# An Antibody at an Acidic Helix: A Study in Recognition

## The site and the starting design

The site examined here sets an antibody two chemical problems at once. One part of it is a helix lined with acidic side chains, Glu47, Asp48, Glu51 and Asp54, which invites positive charge. Beside it lies a tight loop, Gly31 to Ala34, offering a little nonpolar surface and some exposed backbone. A second loop, running from Leu56 through Pro57 and Ala58 to Glu59, borders the helix on another side. A binder must answer charge, shape and backbone polarity within a small area.

The target is a core-binding (CB) domain-containing protein, and the sequence shown may be only one domain of it. Every structure and every binding effect described here was computed; nothing was measured.

Target sequence: MTNQKMAYAFEEAAEQCGYSIRTLKQHVADGNLAARYANTKGVIRREDLAEWLDSLPAESPEKYTPATITRDVG

The starting design was an antibody Fv, with a heavy chain (HC) and a light chain (LC), each numbered sequentially from its first residue.

Starting design, HC and LC: VH: QVQLVESGPALVKPTQTLTLTCSFSGFSLSESGTRISWIRQPPGKALEWLALILRSDLKQYSSSLKTRLTISKDTSKSQVVLTMTNMDPVDTATYYCARVSKLSSEGTWAIDLWGRGTLVTVSS VL: QPVLTQPPSASGTPGQRVTISCSGSSSNIGAYYVSWYQQVPGTAPKLLIYGNNERPSGVPDRFSGSKSATSASLAISGLQSEDEADYYCAARDVRRIFQNVFGGGTKLTVL

Predicted starting complex, target first:
């Protein structure tokens, strides 16, 4: 039985979910996927990757247009 | 019992900052598949989505209002807080706190619980 | 302008079937399931339909929904006086996957 990691680097997350690193980084930039940083290298927590996958459309969109990023702003 | 209650009602002067608290019971934001959203409705007008916060602390805001909105949560108090700066009379509306839930394993999400709403009036 | 387009009003007499349309695009209704909300005047909205055509517990089966391509429809059969309300369609959008976009609402009058 393989132990699951608590968090993934972007390369590992791509392997786990079947999307490219570019796609994952775009969704982080768009505010759709949570990433965490202890330094300049980002990781994606296992549960945040799962939540993101659950939120994707069930039907293939004709064209994906990235949204403007909105994050904690004061 | 499961419910959401918005703070208020509120009377706010133009340029002031609005702070609304959503207190909820009977569920937890730490549960998978639960999100809190704010939606407003000016008198006699349509619903307008404002903001949403997830368990992960991920946040999204209305693109037209993003510079004026801040959403935060306090899971230990079962509260979500919306702050809106630089209020104007056009922001007079009923503000709703709402729960967004996953209603099927196929990723069907909907607003399955609405608060009663709170009237915010902005006038000099 | 609302992202989803609904007729501003609809009407019917008790016992009739009425439909309310909701028109969107490939980025919202074309990609995501549609939900419908009923708002009786002076009250908060409530969930009426989710997943295009699913009813939550307590919603009568005379309410039904459908979706085709980038449009959705709410049907109310056996119209009753208590169905007089505002009806809103909603869907998420692929550009901001957590944001709901709403229709402008349809005021249903029961004559």
């Amino acid at each position: 039985m393989t132990n699951q990691k608590m968090a993934y680097a972007f390369e590992e997350a791509a392997e786990q979910c079947g999307y490219s690193i570019r796609t994952l980084k775009q969704h982080v930039a768009d505010g759709n996927l949570a990433a965490r940083y202890a330094n300049t290298k980002g990781v994606i927590r296992r549960e945040d990757l799962a939540e993101w996958l659950d939120s994707l459309p069930a039907e293939s969109p004709e064209k994906y247009t990235p949204a403007t990023i909105t994050r904690d702003v004061g | 019992q499961v419910q959401l209650v918005e703070s208020g009602p509120a009377l706010v002067k133009p340029t002031q900052t609005l702070t609304l608290t959503c207190s909820f019971s009977g569920f937890s934001l730490s549960e998978s598949g639960t999100r809190i959203s704010w939606i407003r409705q000016p008198p006699g007008k349509a619903l307008e989505w404002l903001a949403l916060i997830l368990r992960s602390d991920l946040k999204q805001y209305s693109s037209s209002l993003k510079t004026r909105l801040t959403i935060s949560k306090d899971t230990s108090k079962s509260q979500v807080v919306l702050t809106m700066t630089n209020m104007d009379p056009v922001d007079t509306a009923t503000y709703y706190c709402a729960r967004v839930s996953k209603l099927s394993s196929e990723g069907t999400w909907a607003i399955d619980l609405w608060g009663r709403g709170t009237l915010v009036t902005v006038s000099s | 302008q609302p992202v989803l387009t609904q007729p501003p009003s609809a009407s019917g007499t008790p016992g009739q079937r009425v439909t309310i349309s909701c028109s969107g695009s490939s980025s919202n209704i074309g990609a995501y399931y549609v939900s419908w909300y009923q708002q009786v005047p002076g009250t908060a909205p409530k969930l009426l339909i989710y997943g295009n055509n699913e009813r939550p517990s307590g919603v009568p089966d005379r309410f039904s929904g459908s979706k085709s391509a980038t449009s959705a429809s709410l049907a109310i059969s056996g119209l009753q006086s208590e169905d007089e309300a505002d009806y809103y369609c909603a869907a998420r959008d692929v550009r901001r996957i957590f944001q709901n976009v709403f229709g402008g609402g349809t005021k249903l009058t029961v004559l």

In the starting model, HC Arg55 paired with target Glu51, and HC Lys102 with target Asp54. HC Leu58 lay against the Gly31 to Ala34 loop, while HC Gln60 hydrogen-bonded to Asn32 and to the backbone of Gly31. From the light chain, Ile97 and Phe98 covered Asn32 and Ser55, and Tyr32, Tyr33 and Val94 met the loop around Pro57. Each step below made one or more mutations in the working design, the best version reached by that point.

## The light-chain loops, CDR-L1 and CDR-L3

The first step was Y32N in CDR-L1 of the light chain. The predicted binding call was improved relative to the starting design, and the mutation was kept. LC Tyr32 had placed its ring on target Leu56 and Pro57, and its side chain had hydrogen-bonded to the backbone of Ser55. Asn32 kept only the contact with Pro57. The new side chain therefore touched less of the target than the old one, and the contacts do not explain the gain.

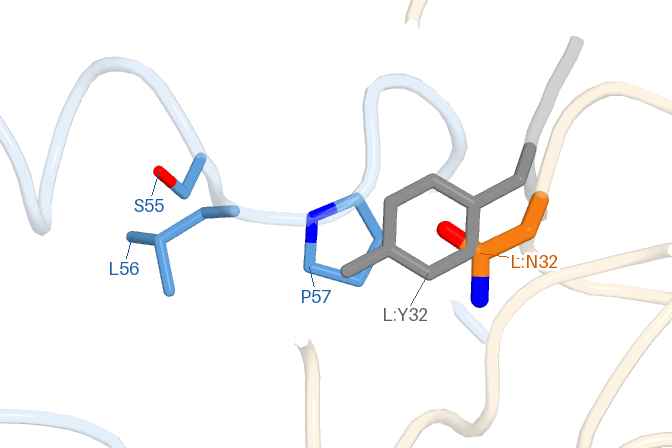
LC Y32N, with the old side chain in gray, the new one in orange and target residues Ser55, Leu56 and Pro57 in blue. Throughout, dashed lines are the polar contacts of just the one model drawn; the text goes by what most predictions agree on, which may be fewer bonds.

The second step joined two light-chain mutations, Y33N in CDR-L1 + F98H in CDR-L3. By the model's reckoning, this variant was a stronger binder than the working design, and both changes were carried forward. Tyr33 had rested on target Ala58, a contact that Asn33 gave up without replacing. Phe98 had covered Asn32 and Ser55; His98 stayed against Asn32 and added a side-chain hydrogen bond to that residue's backbone. A polar aromatic ring can offer both kinds of contact, which may have helped, but the two mutations came together and the gain cannot be assigned to either.

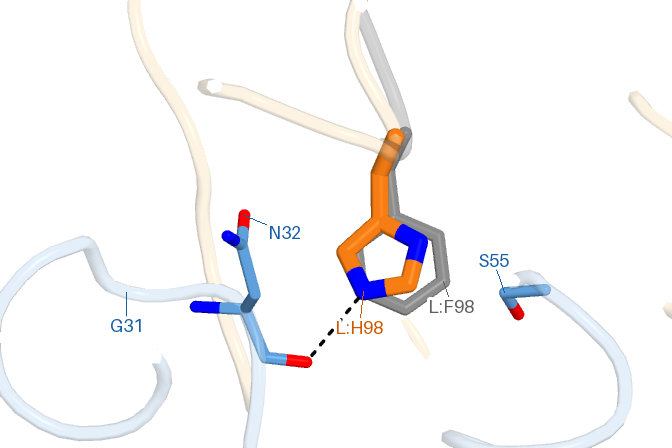
LC F98H, with target residues Gly31, Asn32 and Ser55.

Next came Q99A, also in CDR-L3. According to the prediction, this variant bound the target better than the working design, and Ala99 was retained. Neither Gln99 nor Ala99 had a lasting contact with the target. Elsewhere, HC Arg55 gained a packing contact with Glu47 while HC Lys102 lost one with Asp54. These small exchanges do not account for the improvement.

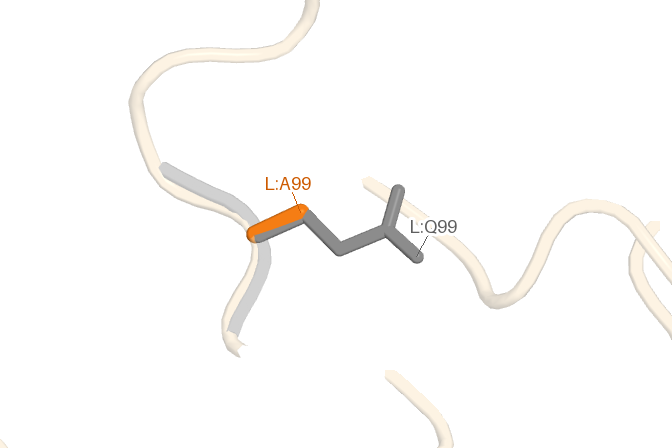
LC Q99A; no target residue lies close enough to be drawn.

## CDR-H2 and CDR-L3 around the Asn32 loop

The next step was in the heavy chain, Q60G in CDR-H2. Its predicted effect was much weaker binding, and Gln60 stayed in the working design. Its side chain had hydrogen-bonded both to target Asn32 and to the backbone of Gly31. Glycine has no side chain with which to do either, and this loss probably explains much of the predicted damage. Two hydrogen bonds farther off also disappeared, one from HC Trp109 to the backbone of Asp54 and one between the backbones of LC Ala31 and Glu59.

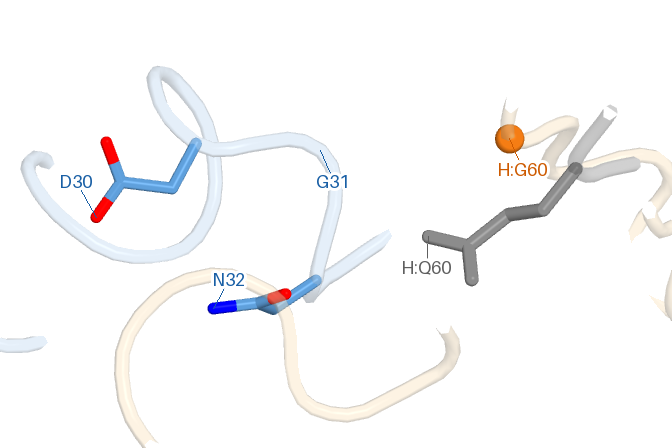
HC Q60G, with target residues Asp30, Gly31 and Asn32.

R95T, in CDR-L3 of the light chain, was expected to weaken binding, and it was not adopted. Arg95 had formed a salt bridge with target Asp30, while its backbone hydrogen-bonded to Asn32. Thr95 made only slight contact with those two residues. The simplest inference is that a neutral side chain could not replace the charge pairing with Asp30.

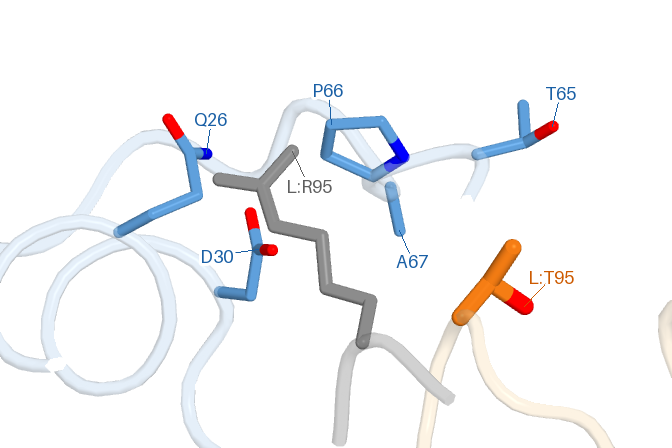
LC R95T, with target residues Gln26, Asp30, Thr65, Pro66 and Ala67.

In CDR-H2, the mutation L58D replaced a nonpolar side chain with an acidic one. The predicted binding call was severely weakened relative to the working design, so Leu58 remained. In the working model it packed along Gly31, Asn32, Leu33 and Ala34. The model gave no trustworthy placement for the variant, so its new contacts cannot be read. Still, a charged side chain is a poor substitute for leucine against a partly nonpolar surface, and that mismatch is a plausible cause.

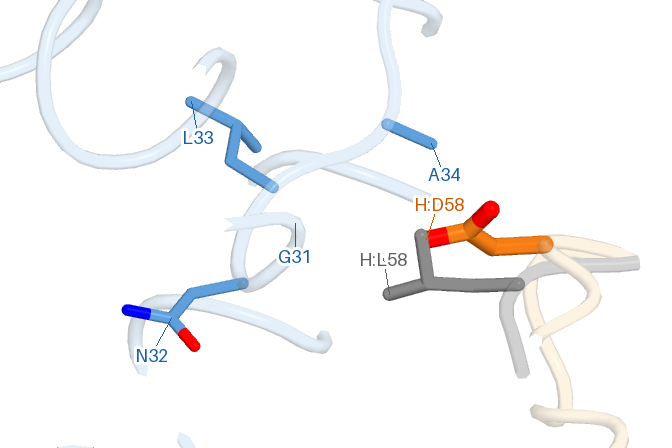
HC L58D, with target residues Gly31, Asn32, Leu33 and Ala34.

The next mutation was N100T, near the end of CDR-L3. By the model's reckoning, it made a stronger binder than the working design, and Thr100 was carried forward. Neither the old side chain nor the new one had a steady contact with the target, and no contact elsewhere was seen to change. The reason for this gain remains open.

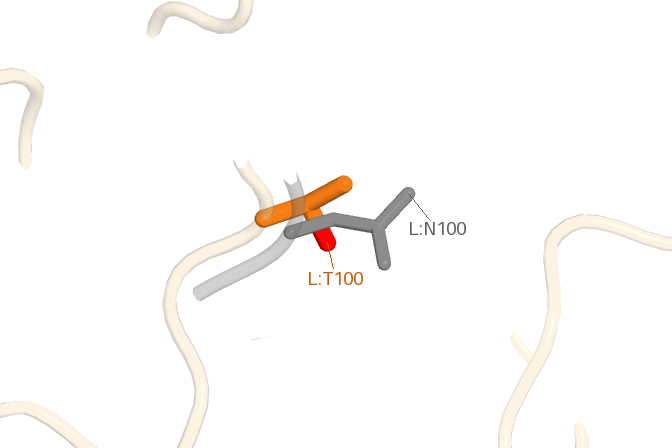
LC N100T; no target residue lies close enough to be drawn.

Two CDR-H2 positions were then altered together, R55M + L58Y. According to the prediction, the double variant bound the target far worse than the working design, and neither mutation was kept. Arg55 had formed salt bridges with Asp48 and Glu51, although it also sat near the like charge of target Arg45. Leu58 had its familiar place against the Gly31 to Ala34 loop. Methionine cannot form salt bridges, and tyrosine is bulkier than leucine; either change could have done the harm. The variant's binding pose was too uncertain to show which mattered more.

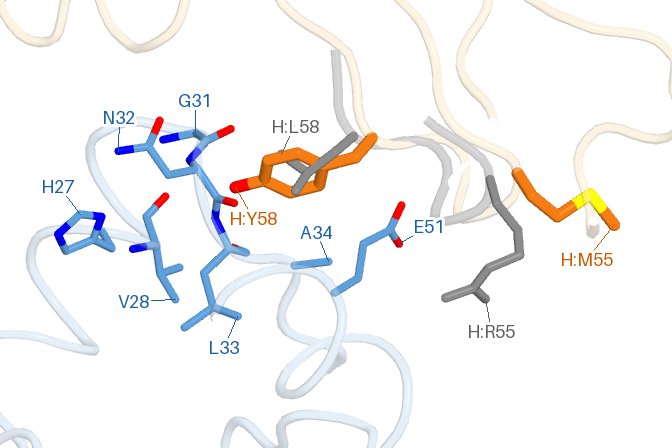
HC R55M + L58Y, laid onto the earlier design's pose, with target residues His27, Val28, Gly31, Asn32, Leu33, Ala34 and Glu51.

## Both chains across the helix and the Pro57 loop

The following step combined W109Y in CDR-H3 of the heavy chain with N33Y in CDR-L1 of the light chain. The predicted effect was binding neither stronger nor weaker, and the working design stood unchanged. Trp109 had hydrogen-bonded through its side chain to the backbone of Asp54, whereas Tyr109 packed against that residue. Tyr33 regained the contact with Ala58 that Asn33 lacked, but HC Arg55 lost its salt bridge with Asp48. Gains and losses may have offset one another, though the pair does not show what each mutation did alone.

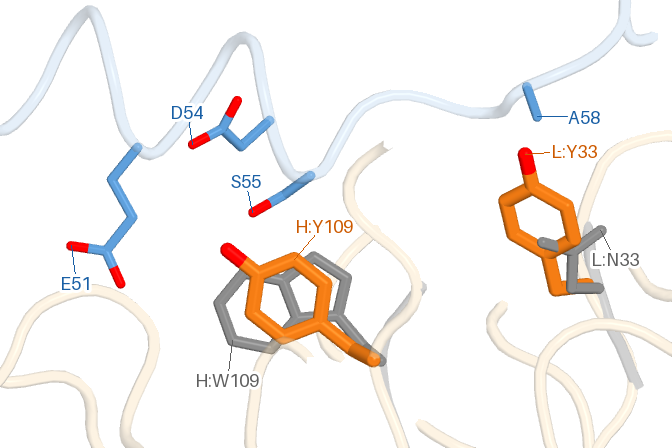
HC W109Y + LC N33Y, with target residues Glu51, Asp54, Ser55 and Ala58.

I97T, in CDR-L3, was expected to weaken binding greatly, and Ile97 was retained. The contacts alone would hardly have suggested so large a loss. Thr97 kept the backbone hydrogen bond to target Asn32, still packed against Asn32 and Ser55, and even added another hydrogen bond to Asn32. Nearby, LC Ala31 gained contact with Pro57 but lost a backbone hydrogen bond with Ala58. Threonine is smaller and more polar than isoleucine, so reduced nonpolar burial is a possible, unproven explanation.

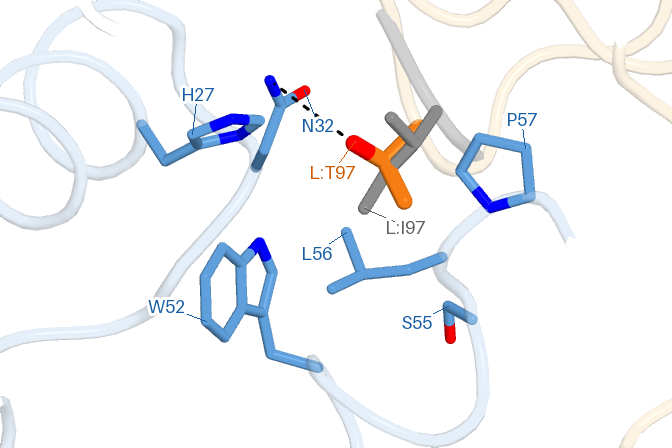
LC I97T, with target residues His27, Asn32, Trp52, Ser55, Leu56 and Pro57.

Two acidic side chains were introduced next, by S56E in CDR-H2 + G30D in CDR-L1. The predicted binding call was strongly weakened relative to the working design, and neither was adopted. HC Ser56 had touched Ala34, Arg36 and Asp48 only lightly, and Glu56 had no steady contact. LC Gly30 had grazed Glu59 and Tyr64; its aspartate replacement grazed Glu59 and Lys63. Meanwhile HC Leu58 lost its packing on Gly31 and Ala34, and LC Ala31 lost a backbone hydrogen bond with Ala58. HC Asp57 gained a salt bridge with Arg36 but came close to the like charge of Asp48. Added negative charge probably suits this acidic surface poorly, but the share of each mutation is unknown.

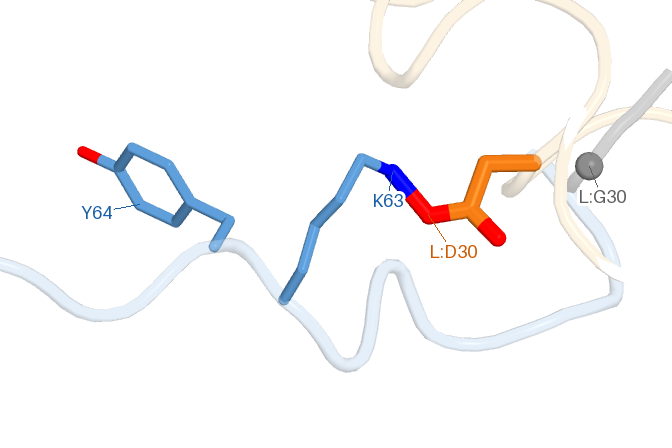
LC G30D, with target residues Lys63 and Tyr64.

R96I, in CDR-L3, came next. By the model's reckoning, it made a weaker binder than the working design, and Arg96 was kept. Position 96 touched target Asn32 only faintly with either side chain. The clearer changes were at its neighbors: LC Arg95 and Ile97 both lost backbone hydrogen bonds to Asn32, and LC Asn32 lost its contact with Pro57. Some packing was gained by HC Lys102 on Asp54, LC Ala31 on Pro57 and LC Arg92 on Ser55. Loss of the two backbone hydrogen bonds may have outweighed those gains.

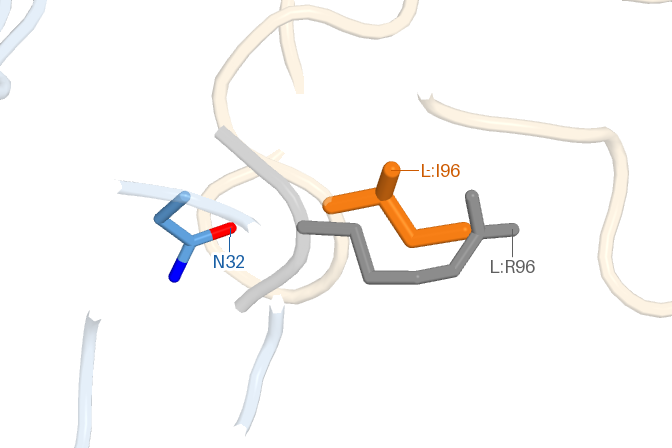
LC R96I, with target residue Asn32.

At the helix-facing side of CDR-H2, the step was L54V. According to the prediction, this variant bound the target worse than the working design, and Leu54 stayed. Both the leucine and the valine made only marginal contact with Glu51. Valine is the smaller side chain, which may matter, but the contacts themselves show no clear cause.

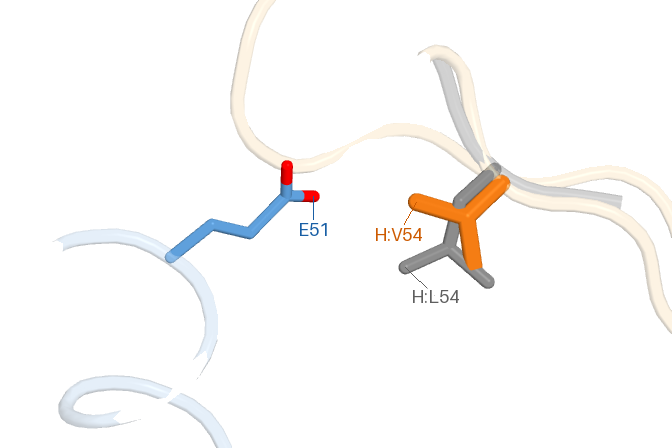
HC L54V, with target residue Glu51.

In CDR-H3, V100I + S104T were made together. The predicted effect was that binding stayed about the same, and neither mutation was taken up. None of the four side chains involved had a steady contact with the target. HC Lys102 gained packing on Asp54, without a predicted benefit overall.

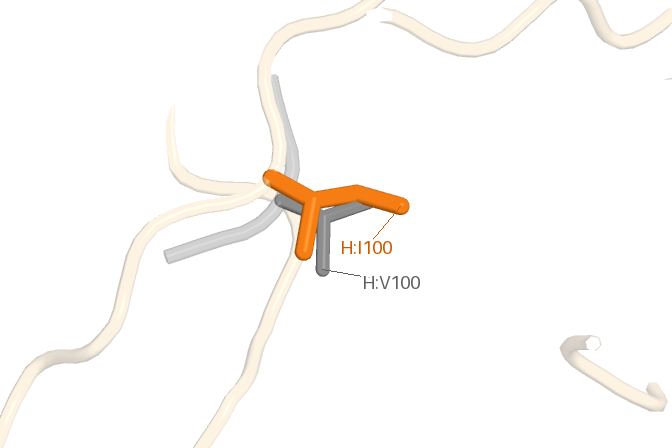
HC V100I; no target residue lies close enough to be drawn.

The light-chain mutation H98N returned to a position changed earlier. It was expected to weaken binding severely, and His98 remained in the working design. The histidine had packed on target Asn32 and hydrogen-bonded through its side chain to that residue's backbone. Asn98 only skimmed Asn32 and Ser55. The binding pose also shifted: HC Arg35 lost a salt bridge with Glu51, and LC Ala31 lost backbone hydrogen bonds with Ala58 and Glu59. A hydrogen bond from HC Ser56 to Glu51 and packing of LC Ile97 on Leu56 were gained. Asparagine is polar but lacks an aromatic ring, which may be why it could not stand in for histidine.

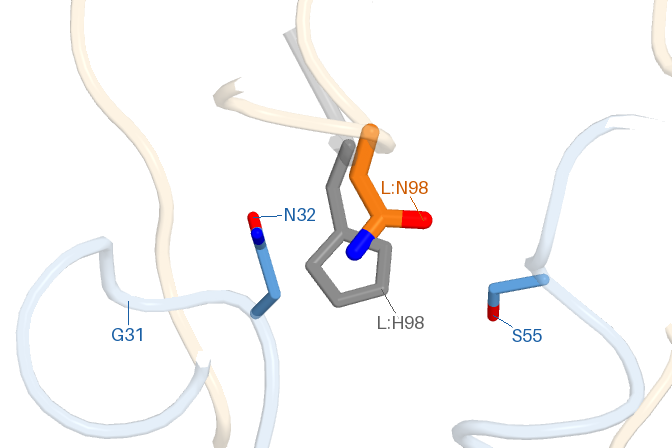
LC H98N, with target residues Gly31, Asn32 and Ser55.

In CDR-H3, W109T then changed position 109 alone. The predicted binding call was essentially unchanged relative to the working design, which kept its tryptophan. Trp109 had hydrogen-bonded through its side chain to the backbone of Asp54, and Thr109 made no steady contact at all. The inference is that this hydrogen bond contributed little to predicted binding.

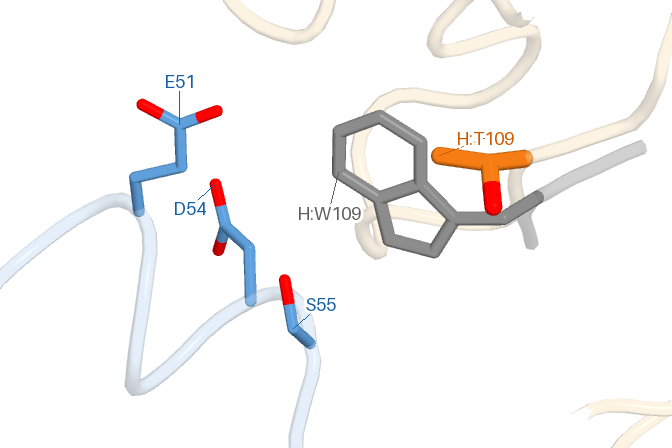
HC W109T, with target residues Glu51, Asp54 and Ser55.

In CDR-L1, N32G removed the side chain introduced in the first step. By the model's reckoning, the variant was a weaker binder than the working design, and Asn32 was kept. Asn32 had packed on Pro57, while Gly32 only brushed Glu59. HC Arg35 lost its salt bridge with Glu51, and LC Ala31 lost backbone hydrogen bonds with Ala58 and Glu59. HC Ser56 and Lys102 gained contacts with Glu51 and Asp54, respectively. Losing the side chain that met Pro57 may have contributed to the predicted decline.

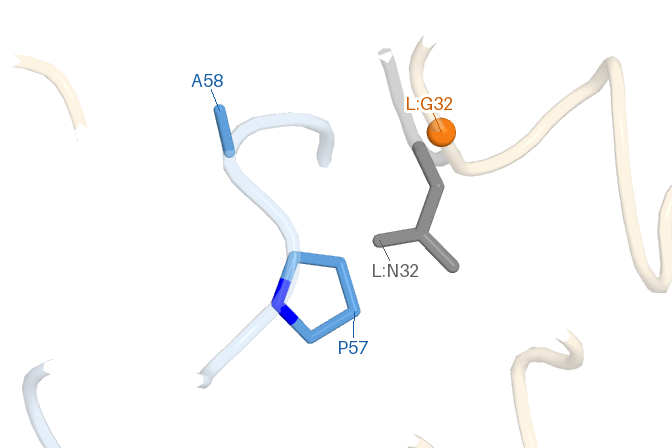
LC N32G, with target residues Pro57 and Ala58.

## The final complex

The best design overall was the one reached with N100T. It carried five light-chain mutations, Y32N + Y33N + F98H + Q99A + N100T, and an unchanged heavy chain. It was predicted to bind far better than the starting design, through an interface modelled with confidence.

Final design, HC and LC: VH: QVQLVESGPALVKPTQTLTLTCSFSGFSLSESGTRISWIRQPPGKALEWLALILRSDLKQYSSSLKTRLTISKDTSKSQVVLTMTNMDPVDTATYYCARVSKLSSEGTWAIDLWGRGTLVTVSS VL: QPVLTQPPSASGTPGQRVTISCSGSSSNIGANNVSWYQQVPGTAPKLLIYGNNERPSGVPDRFSGSKSATSASLAISGLQSEDEADYYCAARDVRRIHATVFGGGTKLTVL

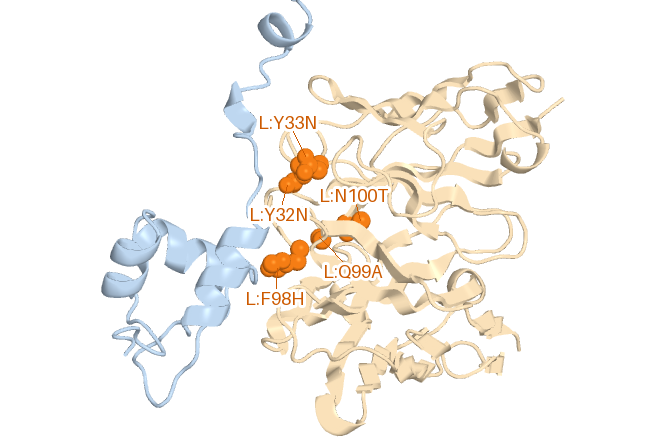
The whole final complex, with the target in pale blue, the binder in pale orange and the side chains that differ from the start as orange spheres.

## What this target wants from a binder

The predictions favor a nonpolar side chain of leucine's size at HC 58, against the Gly31 to Ala34 loop. Aspartate there was strongly disfavored; tyrosine failed only alongside R55M, so its own effect is uncertain. At HC 60, they favor glutamine, which can hydrogen-bond to Asn32 and the Gly31 backbone, over glycine. Leucine was preferred to valine at HC 54, for reasons the contacts leave unclear.

On the light chain, the predictions favor arginine at 95, where it can pair with Asp30, and also at 96, where direct contact is slight. Position 97 favors isoleucine over threonine. Position 98 favors histidine, which combines an aromatic ring with hydrogen bonding, over asparagine; its advantage over phenylalanine was seen only together with Y33N. Asparagine was preferred at 32 to both the larger tyrosine and the bare glycine.

Positive charge facing the acidic helix is a sensible feature to preserve. HC Arg35, Arg55 and Lys102 all form salt bridges there in the final model, although only Arg55 was altered, and never alone. Extra acidic groups are best avoided near this surface, with the caution that S56E and G30D were judged only as a pair.

Not every contact matters equally. HC 109 tolerated threonine despite the loss of a hydrogen bond, so it seems a freer position. Conversely, alanine at LC 99 and threonine at LC 100 were favored without touching the target. A contact list is a useful guide to this interface, but not a full account of its predicted strength.